The target is an ArsR/SmtB family transcription factor from Ensifer adhaerens.

Target sequence: MEATDWTRERAEAAVHLIKPLSHPSRLLIMEALADGKAKSARTLARISGLSLSSMSKHLSLLSRSGFITPEPRSNRVCSFSLSAEFAPALVSLLAALASLSGAGAKGSKLSS

Starting antibody Fv, with VH and VL each numbered sequentially: VH: EVQLQQSGPELVKPGASVKVSCKASGYTFTDGVMYWVKQNHGESLEWIAYILLRYGIAFYNQKFQGKATVTLDKSSSTAFMHLNSLTSEDSAVYYCARGQNAKRFWGQGTLVTVSA VL: QAVVTQESALTTSPGETVTLTCRSSTGAVTTKHYANWVQEKPDHLFSGLIGVTSNRVPGVPARFSGSLTGDKAVLTITGAQTEDEAIYFCALLQNGSWVFGGGTKLTVL

The predicted pose of the binder on its target:
Amino acid sequence: MEATDWTRERAEAAVHLIKPLSHPSRLLIMEALADGKAKSARTLARISGLSLSSMSKHLSLLSRSGFITPEPRSNRVCSFSLSAEFAPALVSLLAALASLSGAGAKGSKLSS
Amino acid sequence: EVQLQQSGPELVKPGASVKVSCKASGYTFTDGVMYWVKQNHGESLEWIAYILLRYGIAFYNQKFQGKATVTLDKSSSTAFMHLNSLTSEDSAVYYCARGQNAKRFWGQGTLVTVSA
Amino acid sequence: QAVVTQESALTTSPGETVTLTCRSSTGAVTTKHYANWVQEKPDHLFSGLIGVTSNRVPGVPARFSGSLTGDKAVLTITGAQTEDEAIYFCALLQNGSWVFGGGTKLTVL
Repeated sequence: MEATDWTRERAEAAVHLIKPLSHPSRLLIMEALADGKAKSARTLARISGLSLSSMSKHLSLLSRSGFITPEPRSNRVCSFSLSAEFAPALVSLLAALASLSGAGAKGSKLSS
Repeated sequence: EVQLQQSGPELVKPGASVKVSCKASGYTFTDGVMYWVKQNHGESLEWIAYILLRYGIAFYNQKFQGKATVTLDKSSSTAFMHLNSLTSEDSAVYYCARGQNAKRFWGQGTLVTVSA
Repeated sequence: QAVVTQESALTTSPGETVTLTCRSSTGAVTTKHYANWVQEKPDHLFSGLIGVTSNRVPGVPARFSGSLTGDKAVLTITGAQTEDEAIYFCALLQNGSWVFGGGTKLTVL
């Protein structure tokens, strides 16, 4: 259906969207944000099993790419949300990737 | 401070096209999302499209697919919305709005009047 | 085709707390709807108040708060002021599309 809509320019733009997603830590961060709730770096690190320093690097990259939005909560606390415009597409993509990567694993289920 | 300045009112005939511009100042044009919104005479609002400023990728309300085309000119920090094949139902005030997770800043509106 | 429903009009007095609601025809409003609240003052002066359900836009007075209550998104104005007389729209992200409610005209007497 969308094959007839692909131009060189669209393909180049799509590659720029894919690059930030091509890392296991960043996929875990975005899956953790898929419920539409803002979460702190500390909470995301706990959920994803990453160090705070590693989390900070990934959050910076995802923020610069526009996939997540920093949300000031108060004084020095910042939370992050999955950007609304990306959220439906990213949720669908993550579900598809989980299905493909776990297709042979009986009982593998996404937590939510 | 971010300001969005829209082009002036348009009086056009049915079947014509119009191009509404939205120039951003106070800058950082590469961040966030630009929304286009229609306000009908009954004061109801309809989302037309948004464009991801970083990527230049636009997403459309299905109702406006084929009617509206949204583009960017990054060199002038200007977004455009082109409306084609105008009918009286397209007479409205059109807004651009900007934000990443909120529709924070709004342009002053562009009145489009389609009259025979 | 989703419909977003708001009260058409509400009246309050200075100093009172008023609650505006936003419902979706497709079911309960959740954080996945990314509820937005927008204020329209006379002469088509629009500004954003709330995004992501509860996140106040910088510069918006603290008397404005957003939340989810029951099955709906809610905008609460705690200690309404005469300058809050405006039309308030909510917008919900549904199936990749933003849908606006019909707007609530708030009168502050």

All structures and binding changes here are computed predictions, not measurements.

## Candidate 1: VL W98V

VL Trp98, in CDR-L3, rests against target Ala84 and hydrogen-bonds to Glu85. How would the binder fare with valine here?

Prediction: Likely far worse than the starting design, which remains the working design. No reliable pose emerges. Valine probably lacks both the reach and the hydrogen-bond donor that the indole ring provides.

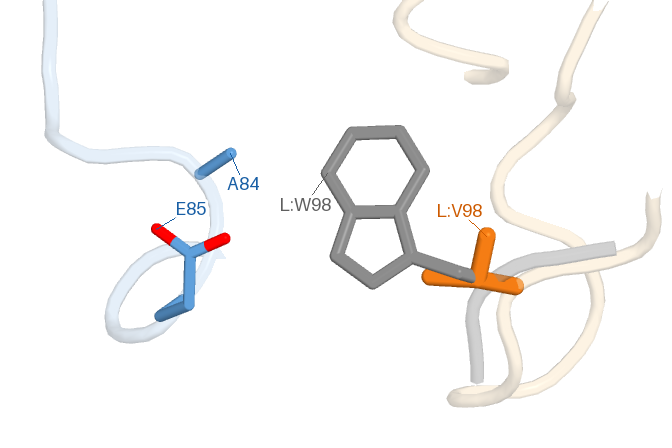
VL W98V near target Ala84 and Glu85, with the old side chain gray, the new one orange and target residues blue. Throughout, dashed lines are the polar contacts of just the one model drawn; some don't hold up in repeat predictions, and the text doesn't count them.

## Candidate 2: VL V52L

VL Val52, in CDR-L2, only grazes target Gly36, Glu71 and Ser81. What does leucine do to binding?

Prediction: Little, so it is not kept. Leucine packs against Glu71 and Ser81, but VL Asn55 stops packing against Glu71, perhaps an even trade.

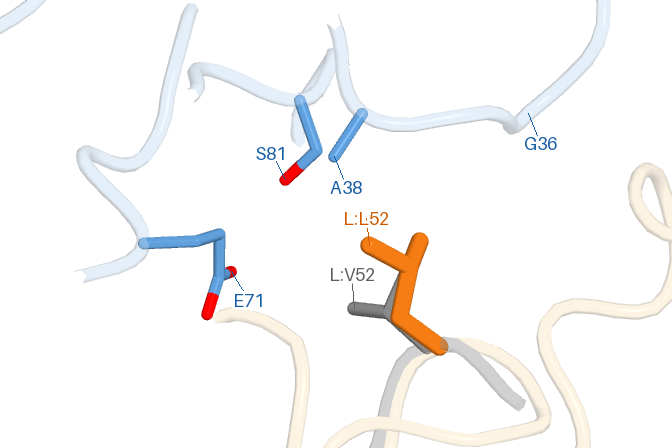
VL V52L near target Gly36, Glu71 and Ser81.

## Candidate 3: VH Y50L

VH Tyr50, in CDR-H2, lies against target Glu85 and hydrogen-bonds to its backbone. Does leucine reduce binding?

Prediction: Yes, it does. Leucine contacts target Pro88 instead, and VH Tyr35 also loses its hydrogen bond to Glu85. A nonpolar replacement seems to weaken the network holding that glutamate.

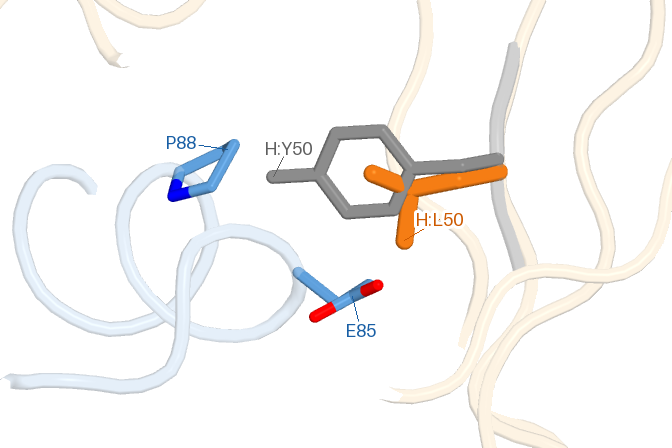
VH Y50L near target Glu85 and Pro88.

## Candidate 4: VL G96M

VL Gly96, in CDR-L3, makes only faint contact with target Pro88. What should we expect from methionine?

Prediction: Likely improved binding, and this becomes the working design. Methionine packs against Pro88, plausibly filling space that glycine leaves empty. That seems to outweigh losing VH Ile57's contact with target Leu17 and VL Asn55's hydrogen bond to Glu71.

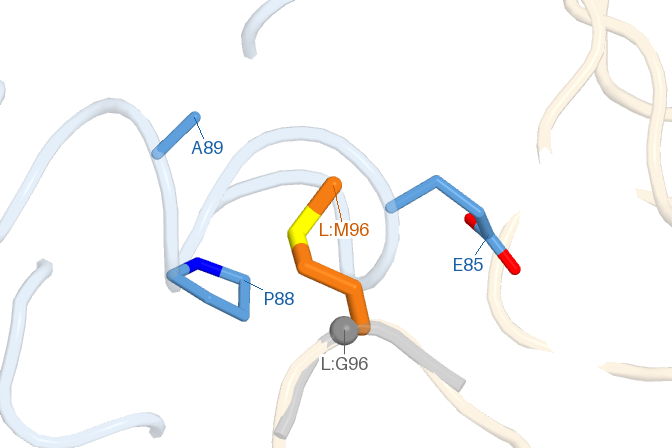
VL G96M near target Glu85, Pro88 and Ala89.

## Candidate 5: VH Q100S

In the working design, VH Gln100 of CDR-H3 just brushes target Thr69. Does serine give a tighter hold?

Prediction: Seemingly not; the grip stays similar, and glutamine remains. The serine's backbone hydrogen-bonds to Thr69, while VH Asn101 loses its bond to target Ser81. The two may cancel.

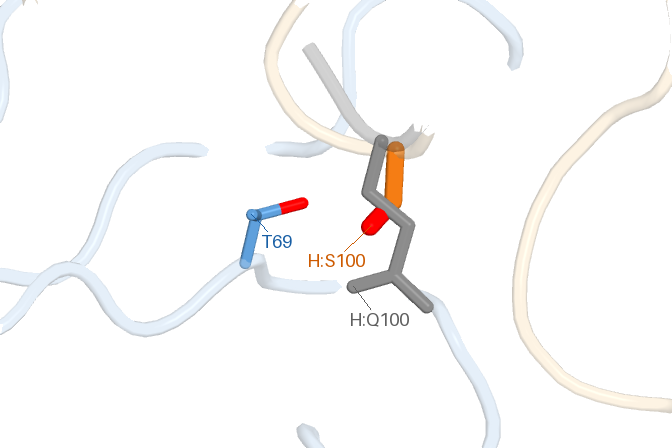
VH Q100S near target Thr69.

## Candidate 6: VH Y55F

VH Tyr55, in CDR-H2, packs against target His16, Leu17 and Phe86 and hydrogen-bonds to the Ser65 backbone. How would phenylalanine compare?

Prediction: Likely far worse. The ring keeps its packing partners and adds target Ala13, but the hydrogen bond is gone. The pose shifts, and VH Tyr35 lets go of Glu85. The hydroxyl may fix this loop in place.

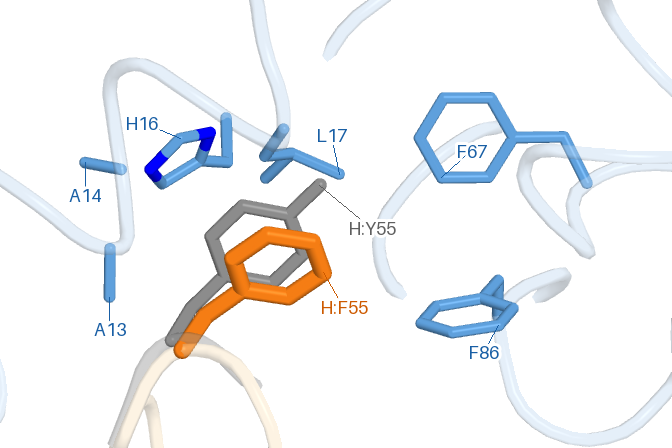
VH Y55F near target Ala13, His16, Leu17 and Phe86.

## Candidate 7: VL T31Y

VL Thr31, in CDR-L1, hydrogen-bonds to the backbone of target Asp35 and contacts Gly36 and Lys37. What is the effect of tyrosine?

Prediction: Neutral, so threonine stays. The packing survives, but the Asp35 bond goes, as does VL Tyr34's bond to the target Leu82 backbone. VH Ile57 regains Leu17, which may partly compensate.

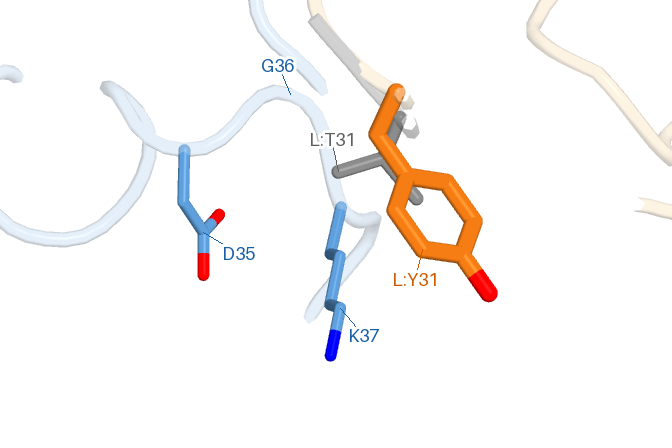
VL T31Y near target Asp35, Gly36 and Lys37.

## Candidate 8: VL N55D

VL Asn55, in CDR-L2, sits against target Glu71. Does aspartate weaken binding?

Prediction: Yes. The binder adopts a different pose, in which aspartate forms a salt bridge with target Lys37. Repulsion from Glu71 may drive the move, and the new ion pair apparently cannot repay it.

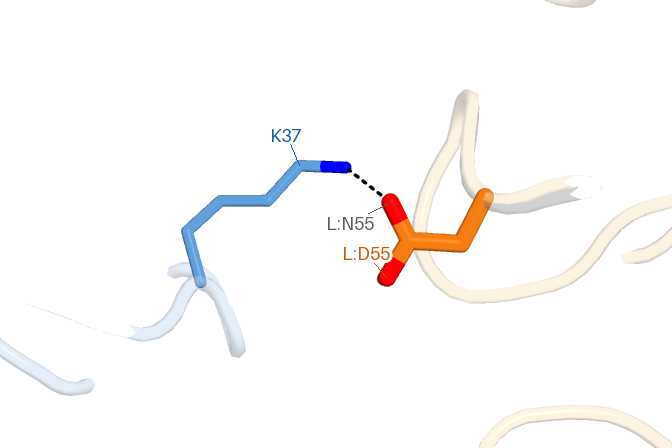
VL N55D near target Lys37.

## Candidate 9: VL Y34S

VL Tyr34, in CDR-L1, touches target Gly36, Leu82, Ala84 and Ala87 and hydrogen-bonds to the Leu82 backbone. What outcome should serine bring?

Prediction: Likely severely impaired binding. Serine scarcely reaches Ala84, and the pose shifts, bringing VH Arg54 close to the like-charged target Arg64. A hydroxyl seems of little use without the ring that positions it.

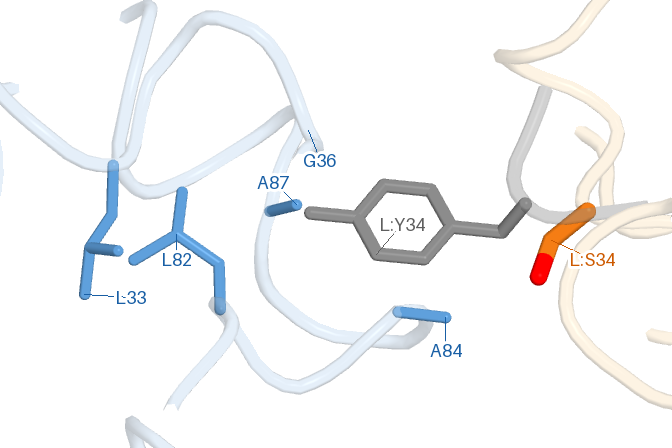
VL Y34S near target Gly36, Leu82, Ala84 and Ala87.

## Candidate 10: VL V52Q

We return to VL Val52 and its light contact with target Gly36, Glu71 and Ser81. Does glutamine hold on more tightly?

Prediction: Seemingly not; the grip loosens. Glutamine packs against target Thr69 and hydrogen-bonds to Ser81 and the Leu82 backbone, but VH Asn101 loses its bonds to Glu71 and Ser81. Unlike leucine, glutamine may compete for a neighbor's polar partners.

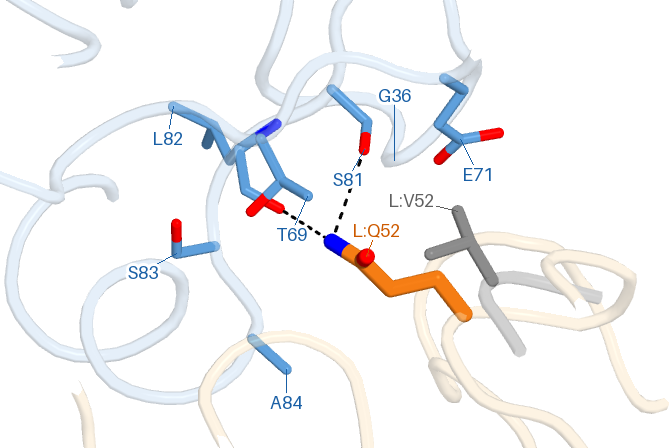
VL V52Q near target Thr69, Glu71, Ser81 and Leu82.

## Candidate 11: VL Y34N

VL Tyr34 spans target Gly36, Leu82, Ala84 and Ala87. How would the binder fare with asparagine instead?

Prediction: Likely far worse than the working design, with no dependable pose. An amide can hydrogen-bond, but it presumably cannot replace the ring's broad surface.

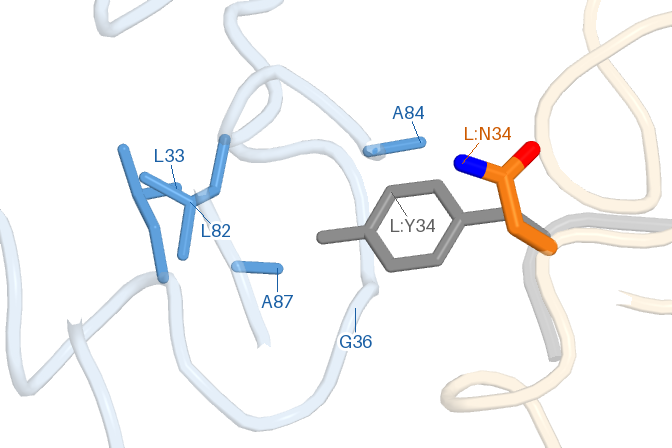
VL Y34N near target Gly36, Leu82, Ala84 and Ala87.

## Candidate 12: VH Y55S

VH Tyr55 sets its ring against target His16, Leu17 and Phe86 and bonds to the Ser65 backbone. What effect does serine have?

Prediction: Negative. Serine makes no lasting target contact, probably because it is too short, and VL Trp98 loses its bond to Glu85. The contacts do not explain why this costs less than phenylalanine.

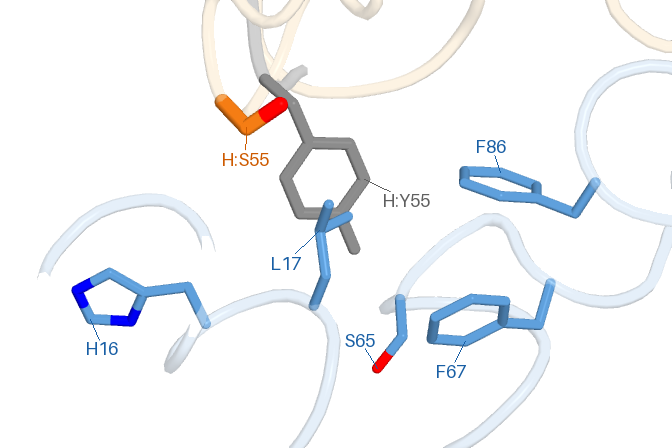
VH Y55S near target His16, Leu17, Ser65 and Phe86.

## Candidate 13: VH L52I

VH Leu52, in CDR-H2, packs against target Glu85 and Phe86. Does isoleucine reduce binding?

Prediction: No, it increases it, and the substitution joins VL G96M in the working design. Isoleucine keeps both contacts, while VH Ile57 recovers Leu17 and VL Asn55 its hydrogen bond to Glu71. Branching nearer the backbone may seat the loop better.

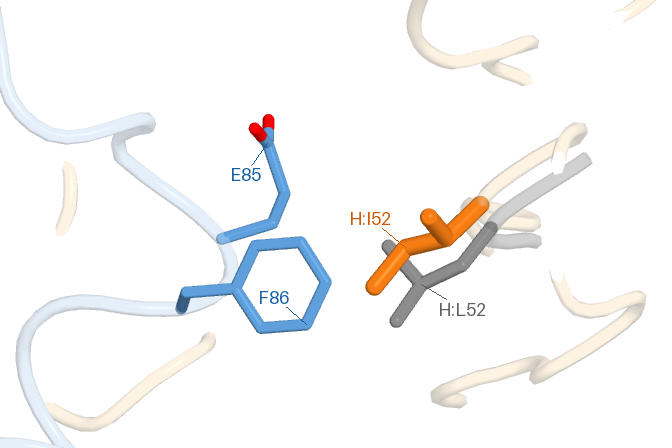
VH L52I near target Glu85 and Phe86.

## Candidate 14: VH Y55D

VH Tyr55 now packs against target Ser65 as well as His16, Leu17 and Phe86, and keeps its hydrogen bond. What should we expect from aspartate?

Prediction: Likely greatly impaired binding. Aspartate only skims Leu17, and both VH Ile52's packing and VL Trp98's hydrogen bond at Glu85 disappear. A short, charged group probably suits this largely nonpolar patch poorly, and it cannot donate to a backbone carbonyl.

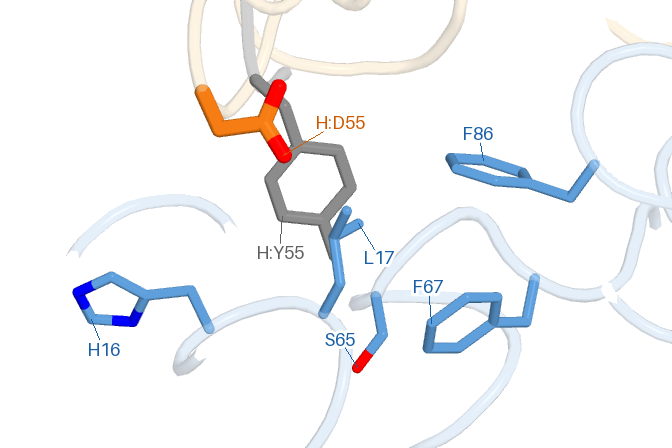
VH Y55D near target His16, Leu17, Ser65 and Phe86.

## Candidate 15: VL Y34T

VL Tyr34 still covers target Gly36, Leu82, Ala84 and Ala87 and bonds to the Leu82 backbone. Does threonine grip more firmly?

Prediction: Seemingly not; the grip loosens sharply, and no trustworthy pose is found. Like serine and asparagine, threonine appears too small to span the site.

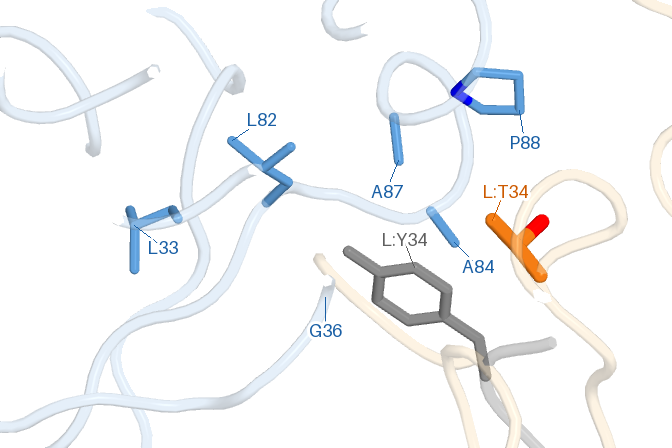
VL Y34T near target Gly36, Leu82, Ala84 and Ala87.

## Candidate 16: VH Y55F

With VH Ile52 in place, VH Tyr55 contacts target His16, Leu17, Ser65 and Phe86. How would phenylalanine fare in this setting?

Prediction: Likely far worse again. Only the packing and hydrogen bond at Ser65 are lost, which strengthens the inference that the hydroxyl matters.

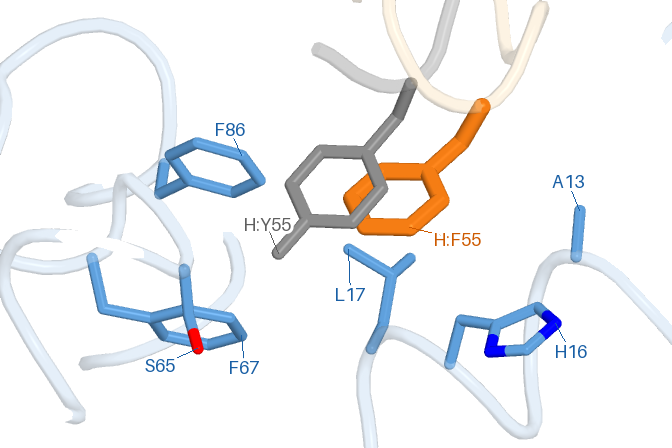
VH Y55F near target His16, Leu17, Ser65 and Phe86.

## Candidate 17: VL T31Q

VL Thr31 bonds to the target Asp35 backbone and rests on Gly36 and Lys37. What does glutamine do to binding?

Prediction: It weakens it. Glutamine keeps the packing but drops the bond, and VL Tyr34 loses contact with Gly36. Tyrosine here dropped the same bond without an overall cost, so the disturbance at Gly36 may matter more.

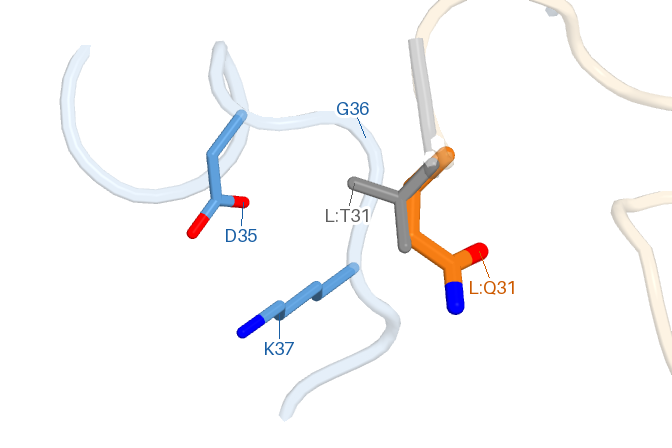
VL T31Q near target Asp35, Gly36 and Lys37.

## Candidate 18: VL K32Y

VL Lys32, in CDR-L1, lies against target Asp35. Does tyrosine reduce binding?

Prediction: Yes, greatly. Tyrosine still touches Asp35, but VL Tyr34 again loses Gly36. Removing a positive charge beside an aspartate may contribute, although lysine forms no modelled salt bridge there.

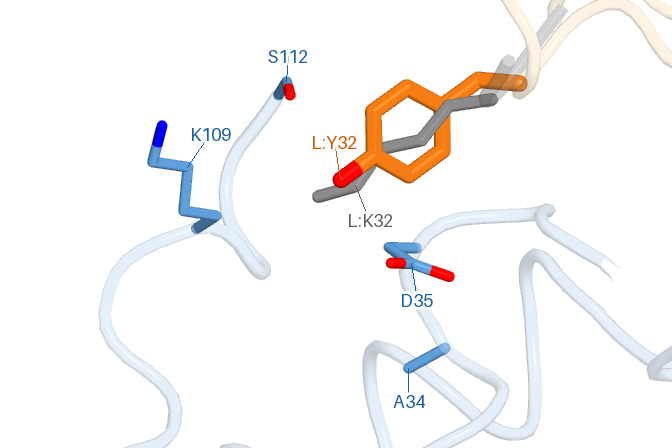
VL K32Y near target Ala34 and Asp35.

## What this target wants

The best design carries VL G96M and VH L52I. It is predicted to bind better than the start, with moderate confidence in its interface.

Final sequence: VH: EVQLQQSGPELVKPGASVKVSCKASGYTFTDGVMYWVKQNHGESLEWIAYIILRYGIAFYNQKFQGKATVTLDKSSSTAFMHLNSLTSEDSAVYYCARGQNAKRFWGQGTLVTVSA VL: QAVVTQESALTTSPGETVTLTCRSSTGAVTTKHYANWVQEKPDHLFSGLIGVTSNRVPGVPARFSGSLTGDKAVLTITGAQTEDEAIYFCALLQNMSWVFGGGTKLTVL

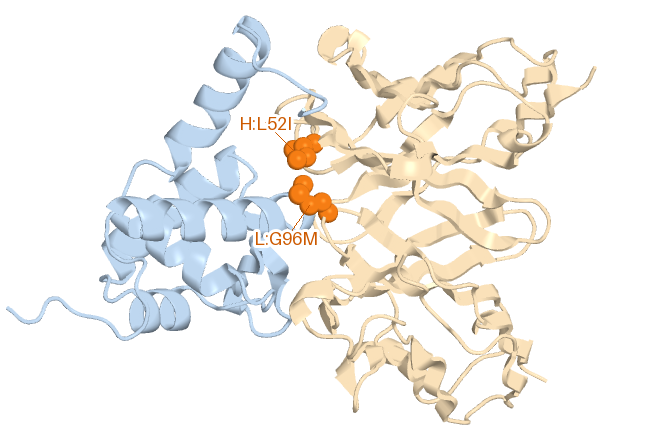
The final complex, with the target pale blue, the binder pale orange and the substituted side chains as orange spheres.

The predictions favor three aromatic anchors that also hydrogen-bond: VL Tyr34 at the target Leu82 backbone, VH Tyr55 at the Ser65 backbone, and VL Trp98 at Glu85. VH Tyr35 and VH Tyr50 help enclose that glutamate. Around this core they favor nonpolar fit, with VL Met96 on target Pro88 and VH Ile52 against Glu85 and Phe86.

At the edges, they favor VL Lys32 beside target Asp35, a neutral VL Asn55 beside Glu71, and valine or leucine at VL 52. VH 100 tolerates serine, and VL 31 tolerates tyrosine better than glutamine. They disfavor shrinking the anchors, removing the VH Tyr55 hydroxyl, placing aspartate at position 55 of either chain, and adding hydrogen bonds at VH Asn101's expense.